# Nanobody substitutions at the DipZ interface

The target was a DipZ thioredoxin-like C-terminal domain-containing protein from Actinomycetota.

Target sequence: MPLNGFALDGVWRVADESATARGGSALEAHFQARRVFLVLSSKGNRRRAVRVLLDGRPVSAAEAGADVRDGRLEVAAQRLYRLVSLPEVEDRTLRLELPPDVTGYAFTFG

Starting nanobody (both chains numbered sequentially): DVQLVESGGGLVQPGGSLRLSCAASESISSFIFVAWYRQGPGEQRELVAVIFDNGRIVYADSVKGRFTISRDNAKNMVYLLMSNLRPEDTAVYYCNRDEEGPWGQGTQVTVSS

Predicted complex (target, then binder):
């Protein structure tokens, strides 16, 4: 089952509760929230970099969640990753550009 | 500062079951999520299960089909029902919420014959 409130671009392997990037992969979500979290994993717990864009531009330090540096998120262990943290609720478009073998499970917005 | 207190751990044989409890000092209805983590000897803490405020649940691949996370907002409790336990499930289990608040003492689960 695909993740709610998002669109998948590129090549993905979709399972009942997850989606795994396979090539040229991106995930877009339109959100109204202050913070955005996603459960992600990386095959074999290898460190893999995901690019995090907000409204078409790499997230800035002021917009980034605690797990994002210089517009990139290093995914390894399966856990909840903190992608976006804004001072107040905003209506924005998130785009993640994922290398192969990164799996997404769920978004949550708060 | 929100306190989350874990309980319900113990010694069980392989194939056994335990229910862990996470008691919160504040209403859990305001939490974006509550998650169970575990840490084995000499290992880093790893995610076990997450329950979100919208009711969505994610399980780590290693426990899917064996563990069930649930919440009771009226009792300010989050539970982890662990079934078909294996020796590799031996760890200290912790519950925690979002990016704030300290980790508790945890509750030890030991699966041994």
């Amino acid at each position: 089952m695909p993740l709610n409130g998002f669109a998948l671009d590129g090549v993905w392997r979709v399972a009942d509760e997850s989606a795994t990037a396979r090539g040229g992969s991106a995930l877009e979500a339109h959100f109204q929230a202050r913070r955005v979290f996603l459960v992600l994993s990386s095959k074999g717990n290898r460190r893999r970099a995901v690019r995090v864009l907000l409204d078409g531009r790499p997230v800035s330090a002021a917009e980034a969640g605690a797990d994002v540096r210089d517009g990139r998120l290093e995914v390894a262990a399966q856990r909840l990753y903190r992608l976006v943290s804004l001072p107040e609720v905003e209506d924005r478009t998130l785009r993640l550009e994922l290398p192969p073998d990164v799996t997404g499970y769920a978004f949550t917005f708060g | 500062d929100v306190q989350l207190v874990e309980s319900g751990g113990g010694l069980v044989q392989p194939g056994g079951s335990l229910r862990l409890s996470c008691a919160a000092s504040e209403s859990i209805s305001s939490f974006i999520f509550v998650a169970w983590y575990r840490q084995g000897p000499g290992e880093q803490r790893e995610l076990v299960a997450v329950i979100f405020d919208n009711g969505r649940i994610v399980y780590a691949d290693s426990v899917k089909g064996r563990f069930t996370i649930s919440r009771d907002n009226a009792k300010n409790m989050v539970y982890l029902l662990m079934s078909n336990l294996r020796p590799e499930d031996t760890a200290v289990y912790y519950c925690n919420r979002d990016e704030e608040g300290p980790w508790g003492q945890g509750t030890q689960v030991t699966v041994s014959s």

All structures and effects on binding were evaluated by computer modelling, not measured.

## CDR1 and its CDR2 neighbours

Step 1 changed binder Phe33 to Trp and Tyr59 to Phe. Phe33, in CDR1, lay against target Phe37 and Leu80, while Tyr59, in CDR2, grazed target Gln78. The pair was predicted to be harmless but no help, so the starting design remained the reference. Trp33 kept both hydrophobic partners. Phe59 gained a backbone hydrogen bond to Gln78, and binder Glu99 a salt bridge to target Arg35, without net benefit.

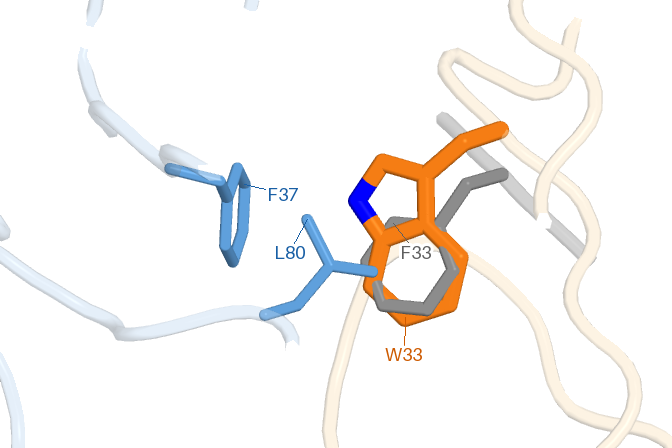
Phe33 to Trp beside target Phe37 and Leu80, with the old side chain gray, the new one orange and target residues blue. Each close-up shows one of several predicted models, with close polar atoms joined by dashes; the description keeps to bonds found in a majority of the models.

Step 2 combined Phe33 to Leu with Val58 to Tyr, the latter replacing a CDR2 side chain resting on target Val39 and Tyr105. These substitutions were predicted to be harmful and were dropped. No reliable complex emerged. Tyrosine may have crowded the site, but its effect could not be separated from that of Leu33.

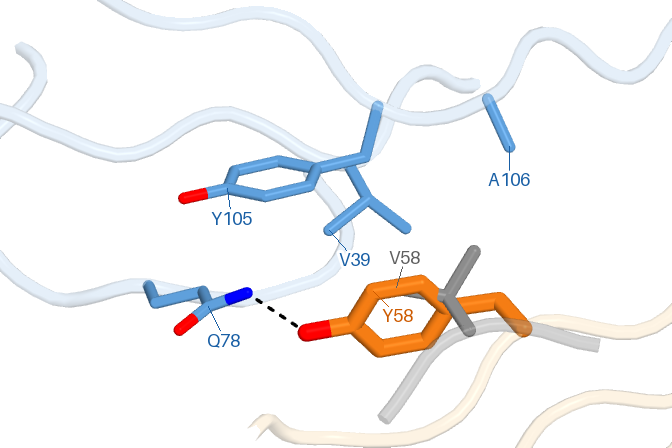
Val58 to Tyr near target Val39, Gln78, Tyr105 and Ala106.

## CDR2 and the surrounding loops

Step 3 introduced Arg56 to Lys, Tyr59 to Leu and Glu100 to Asp. Arg56 in CDR2 brushed target Asn4 and Phe107, Tyr59 grazed Gln78, and Glu100 in CDR3 had no stable partner. Predicted to be helpful, the set became the reference. Lys56 settled against target Ala106, Asp100 formed a salt bridge with target Arg82, and Leu59 stayed peripheral. Either new contact could have contributed.

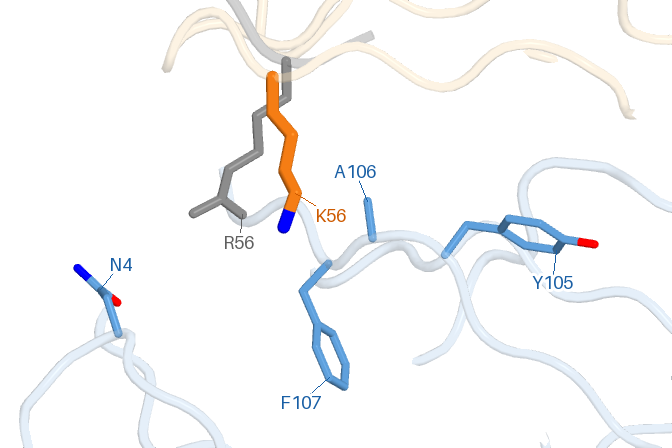
Arg56 to Lys among target Asn4, Tyr105, Ala106 and Phe107.

Step 4 changed two CDR2 residues, Val50 to Ile and Phe52 to Leu. Both had touched target Leu80, and Phe52 also met target Thr108. The pair was predicted to be very helpful and was carried forward. Ile50 reached target Val39, and Leu52 kept Thr108. Binder Asp53 now hydrogen-bonded to Thr108, and binder Asn54 to the backbone of target Phe107. Binder Phe33, Leu47 and Asp61 lost contacts with target Phe37, Arg79 and Gln78, respectively. Reshaping the two side chains may have seated the loop closer to the target strand.

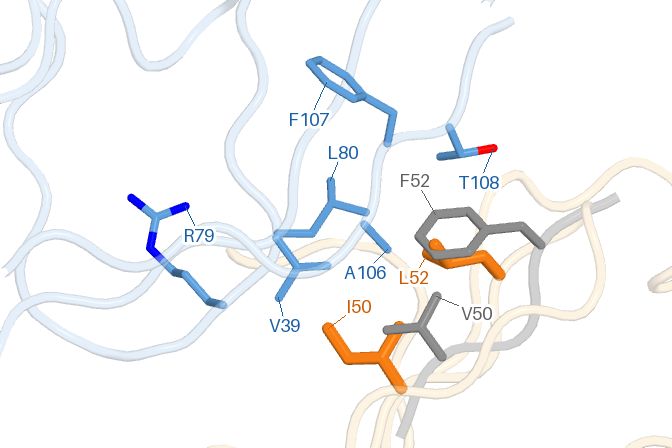
Val50 to Ile and Phe52 to Leu near target Val39, Leu80, Phe107 and Thr108.

Step 5 comprised Ile32 to Leu, Leu59 to Glu and Asp100 to Glu. Ile32 in CDR1 had rested on target Phe37, Leu59 had skimmed Gln78, and Asp100 had paired with Arg82. The combination was predicted to be very harmful and was discarded. Leu32 added target Phe109 and Gly110, and binder Asp61 bonded to target Tyr105. However, the Arg82 salt bridge, the Ile50 contact with Val39 and the Asn54 hydrogen bond disappeared, probably outweighing those gains.

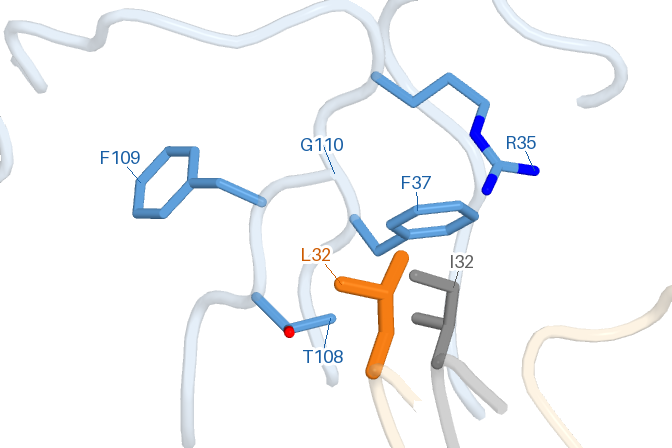
Ile32 to Leu near target Phe37, Phe109 and Gly110.

Step 6 changed only Val58 to Thr, at the contact with target Val39 and Tyr105. The prediction was strongly harmful, and valine stayed. Threonine touched the same partners, but Ile50 left Val39 and Asn54 lost its bond. Since the two side chains are similar in shape, a hydroxyl probably suited this hydrophobic contact poorly.

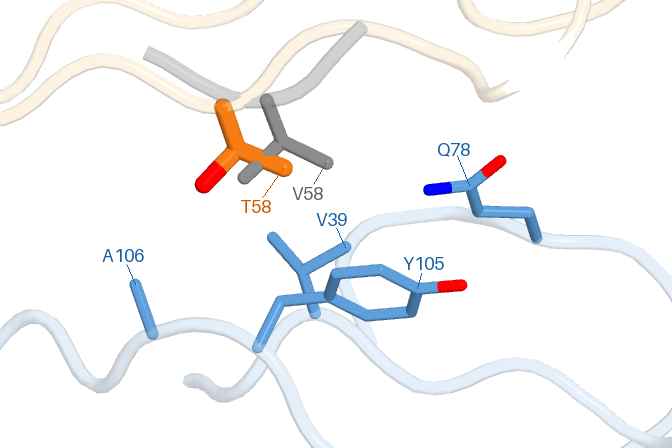
Val58 to Thr beside target Val39 and Tyr105.

Step 7 paired Leu59 to Pro with Asp98 to Arg in CDR3. The old residues had only lightly touched target Gln78 and Arg82, respectively. This pair was predicted to be very harmful, leaving the reference unchanged. Pro59 and binder Asp61 made backbone hydrogen bonds to Gln78, among other gains, but Arg98 found no stable partner and the Asn54 bond was lost. Backbone strain from proline or repulsion between the arginines could have been responsible.

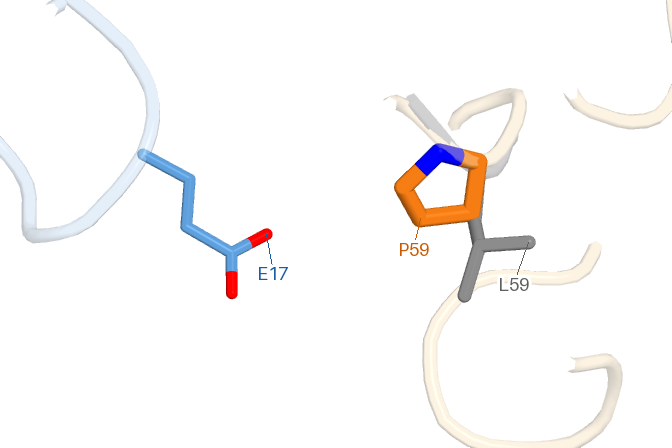
Leu59 to Pro, shown with target Glu17.

Step 8 tested Ile50 to Tyr and Asp100 to Glu, altering the contacts with target Val39 and Arg82. Together they were predicted to be highly harmful and were rejected. The model found no dependable binding arrangement. The ring may have been too bulky, although the longer acid could also have contributed.

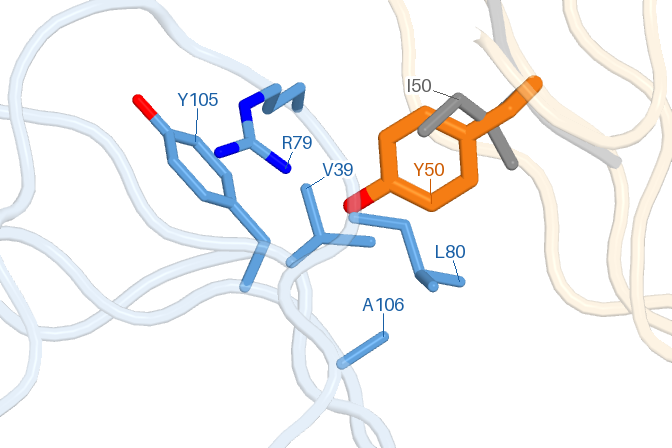
Ile50 to Tyr, overlaid on the reference pose near target Val39, Leu80 and Tyr105.

## The Gln78 edge and the Leu80 patch

Step 9 returned Leu59 to Tyr, at the position skimming target Gln78. The reversal was predicted to be helpful and gave the new reference. Tyrosine made equally little contact, so the interface did not explain the gain. The benefit in step 3 had therefore probably come from Lys56, Asp100 or both.

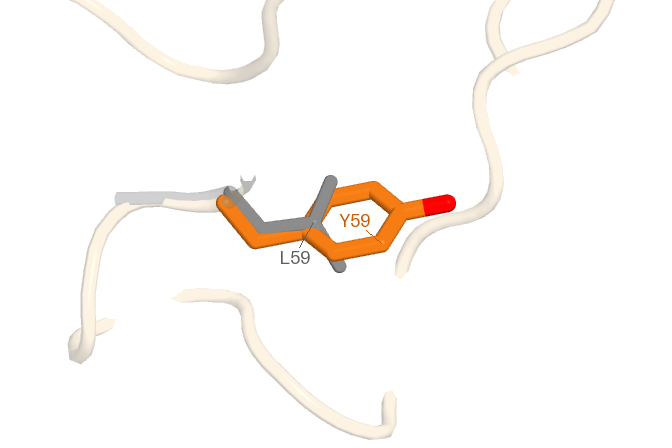
Leu59 to Tyr, with no target residue close enough to draw.

Step 10 combined Ile32 to Phe, Phe33 to Tyr and Ile50 to Leu. In this reference, Ile32 touched target Phe37, Phe33 touched Leu80, and Ile50 spanned Val39 and Leu80. The set was predicted to be very harmful and was not kept. Phe32 added target Arg35 and Gly110, and Tyr33 retained Leu80, but Leu50 held only Val39 and the Asn54 bond broke. The altered shapes may have displaced CDR2.

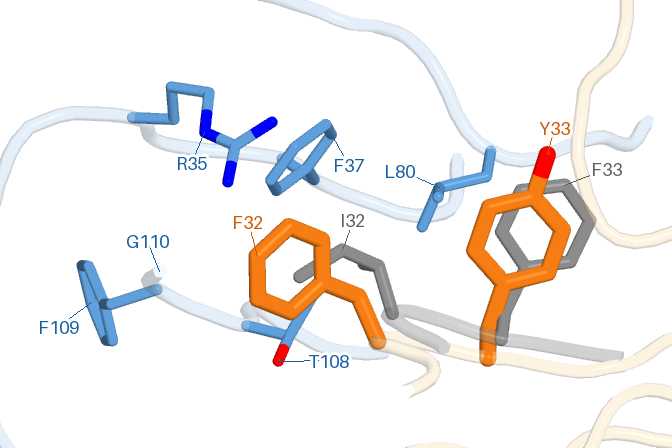
Ile32 to Phe and Phe33 to Tyr near target Arg35, Phe37, Leu80 and Gly110.

Step 11 trimmed Tyr59 to Ala, removing a ring that scarcely met target Gln78. Tyrosine was retained because the substitution was predicted to be harmful. The marginal contact persisted, suggesting that the ring mattered indirectly, perhaps by supporting the binder's own structure.

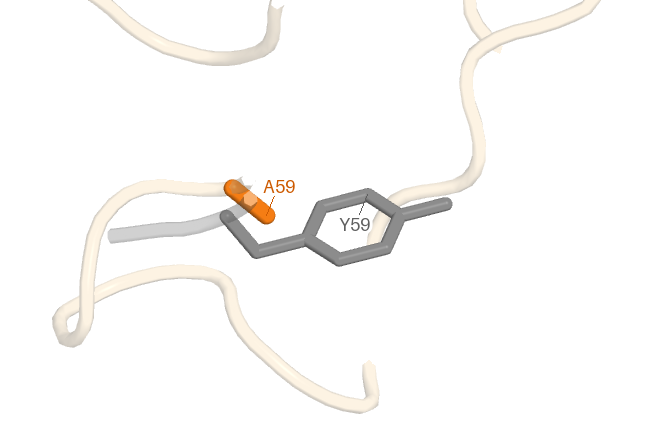
Tyr59 to Ala, with no target residue near enough to show.

Step 12 isolated Phe33 to Tyr, against target Leu80. Alone it was predicted to be helpful, and it entered the reference. The ring kept the same partner, and no new contact accounted for the gain. This pointed to Phe32, Leu50 or both as the likely problem in step 10.

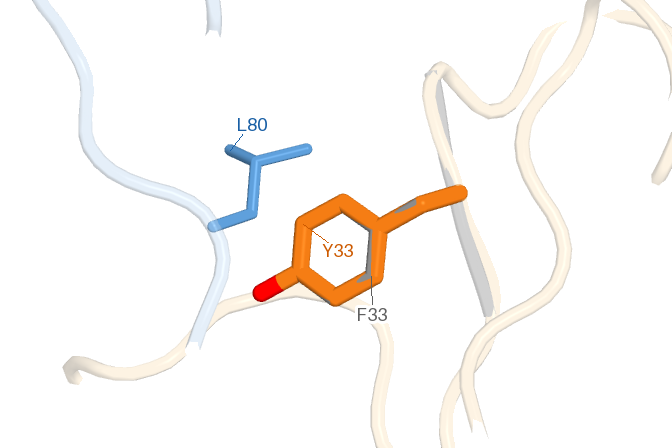
Phe33 to Tyr beside target Leu80.

## Contacts across the target's strands

Step 13 changed Val58 to Arg, over target Val39 and Tyr105. A strongly harmful effect was predicted, so valine again stayed. No convincing complex was obtained. Like the threonine and tyrosine variants, this was consistent with a site preferring a small, nonpolar side chain.

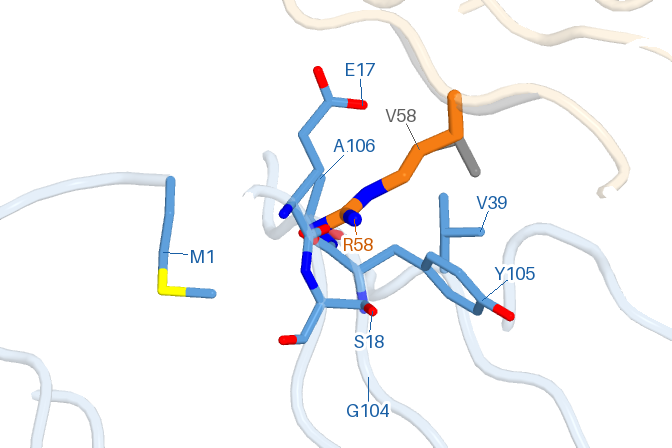
Val58 to Arg, overlaid on the reference pose near target Glu17, Val39 and Tyr105.

Step 14 changed Glu99 to Ser in CDR3, where the glutamate had leaned on target Arg79. The substitution was predicted to be neutral and was not adopted. Serine only brushed target Arg79 and Arg82, implying that the original contact contributed little.

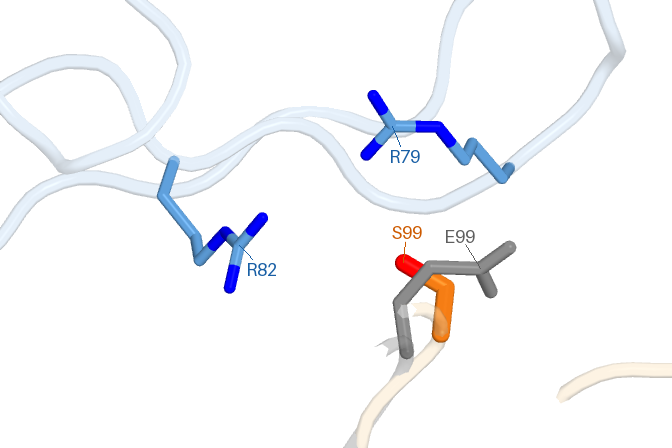
Glu99 to Ser near target Arg79 and Arg82.

Step 15 changed Tyr33 to Met at the contact with target Leu80. Predicted to be harmless but offering no gain, it left the reference in place. Methionine still covered Leu80, although binder Ile50 lost that contact. A flexible hydrophobic chain could apparently stand in for the ring.

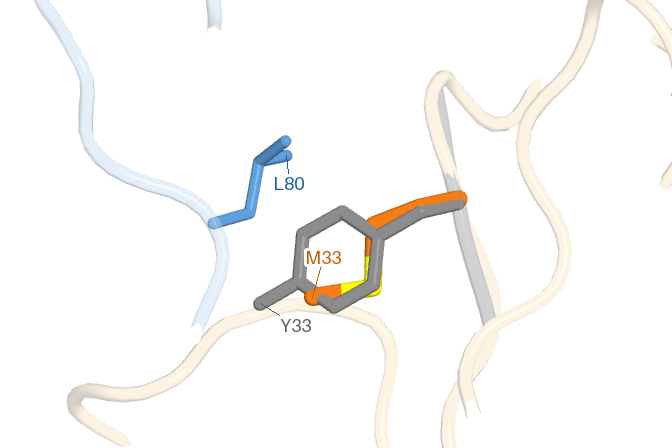
Tyr33 to Met beside target Leu80.

Step 16 changed Asn54 to Arg, replacing the CDR2 residue bonded to the backbone of target Phe107. It was predicted to be harmful and was discarded. Arginine found no lasting partner, and binder Leu52 lost a contact with target Val39. The short amide probably reached the backbone in a way the long, charged chain could not.

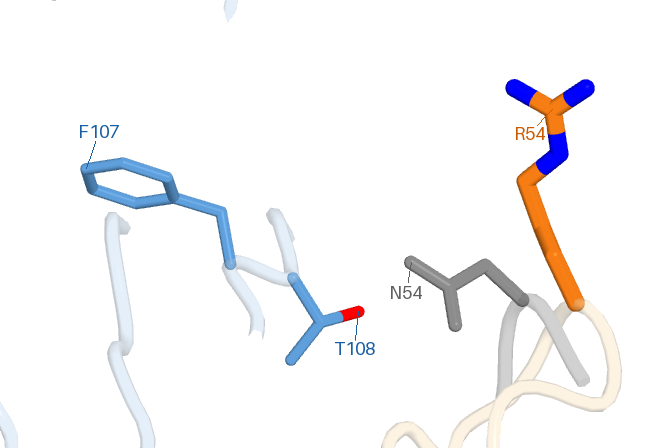
Asn54 to Arg near target Phe107 and Thr108.

## The interface as a whole

The best design came from step 12 and was predicted to bind far better than the start, with a confidently modelled interface. It carried Phe33 to Tyr, Val50 to Ile, Phe52 to Leu, Arg56 to Lys and Glu100 to Asp.

Best design: DVQLVESGGGLVQPGGSLRLSCAASESISSFIYVAWYRQGPGEQRELVAIILDNGKIVYADSVKGRFTISRDNAKNMVYLLMSNLRPEDTAVYYCNRDEDGPWGQGTQVTVSS

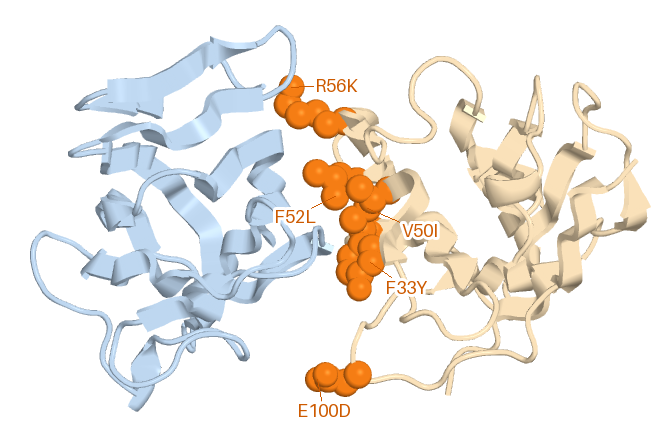
The final complex, with the target pale blue, the binder pale orange and side chains differing from the start as orange spheres.

The predictions favored aliphatic CDR2 side chains on the target's strands: Ile50 on Val39 and Leu80, Leu52 on Val39, Ala106 and Thr108, and Val58 on Val39 and Tyr105. Beside these, they favored short polar residues, with binder Asp53 bonding to target Thr108 and binder Asn54 to the Phe107 backbone. Every variant seen to lose the Asn54 bond was predicted to bind less well.

Around this core, the favored binder had Ile32 on target Phe37, Tyr or Met at position 33 on Leu80, Lys56 on Ala106 and Asp100 paired with Arg82, although the substitutions at 32, 56 and 100 were never tested alone. Binder position 59 preferred Tyr over Leu or Ala despite little target contact, whereas position 99 tolerated Ser. The predictions argued against polar or bulky residues at binder position 58, arginine at 54 and, less certainly, a ring at 50. Extra contacts at the edges did not compensate for disturbing the CDR2 core.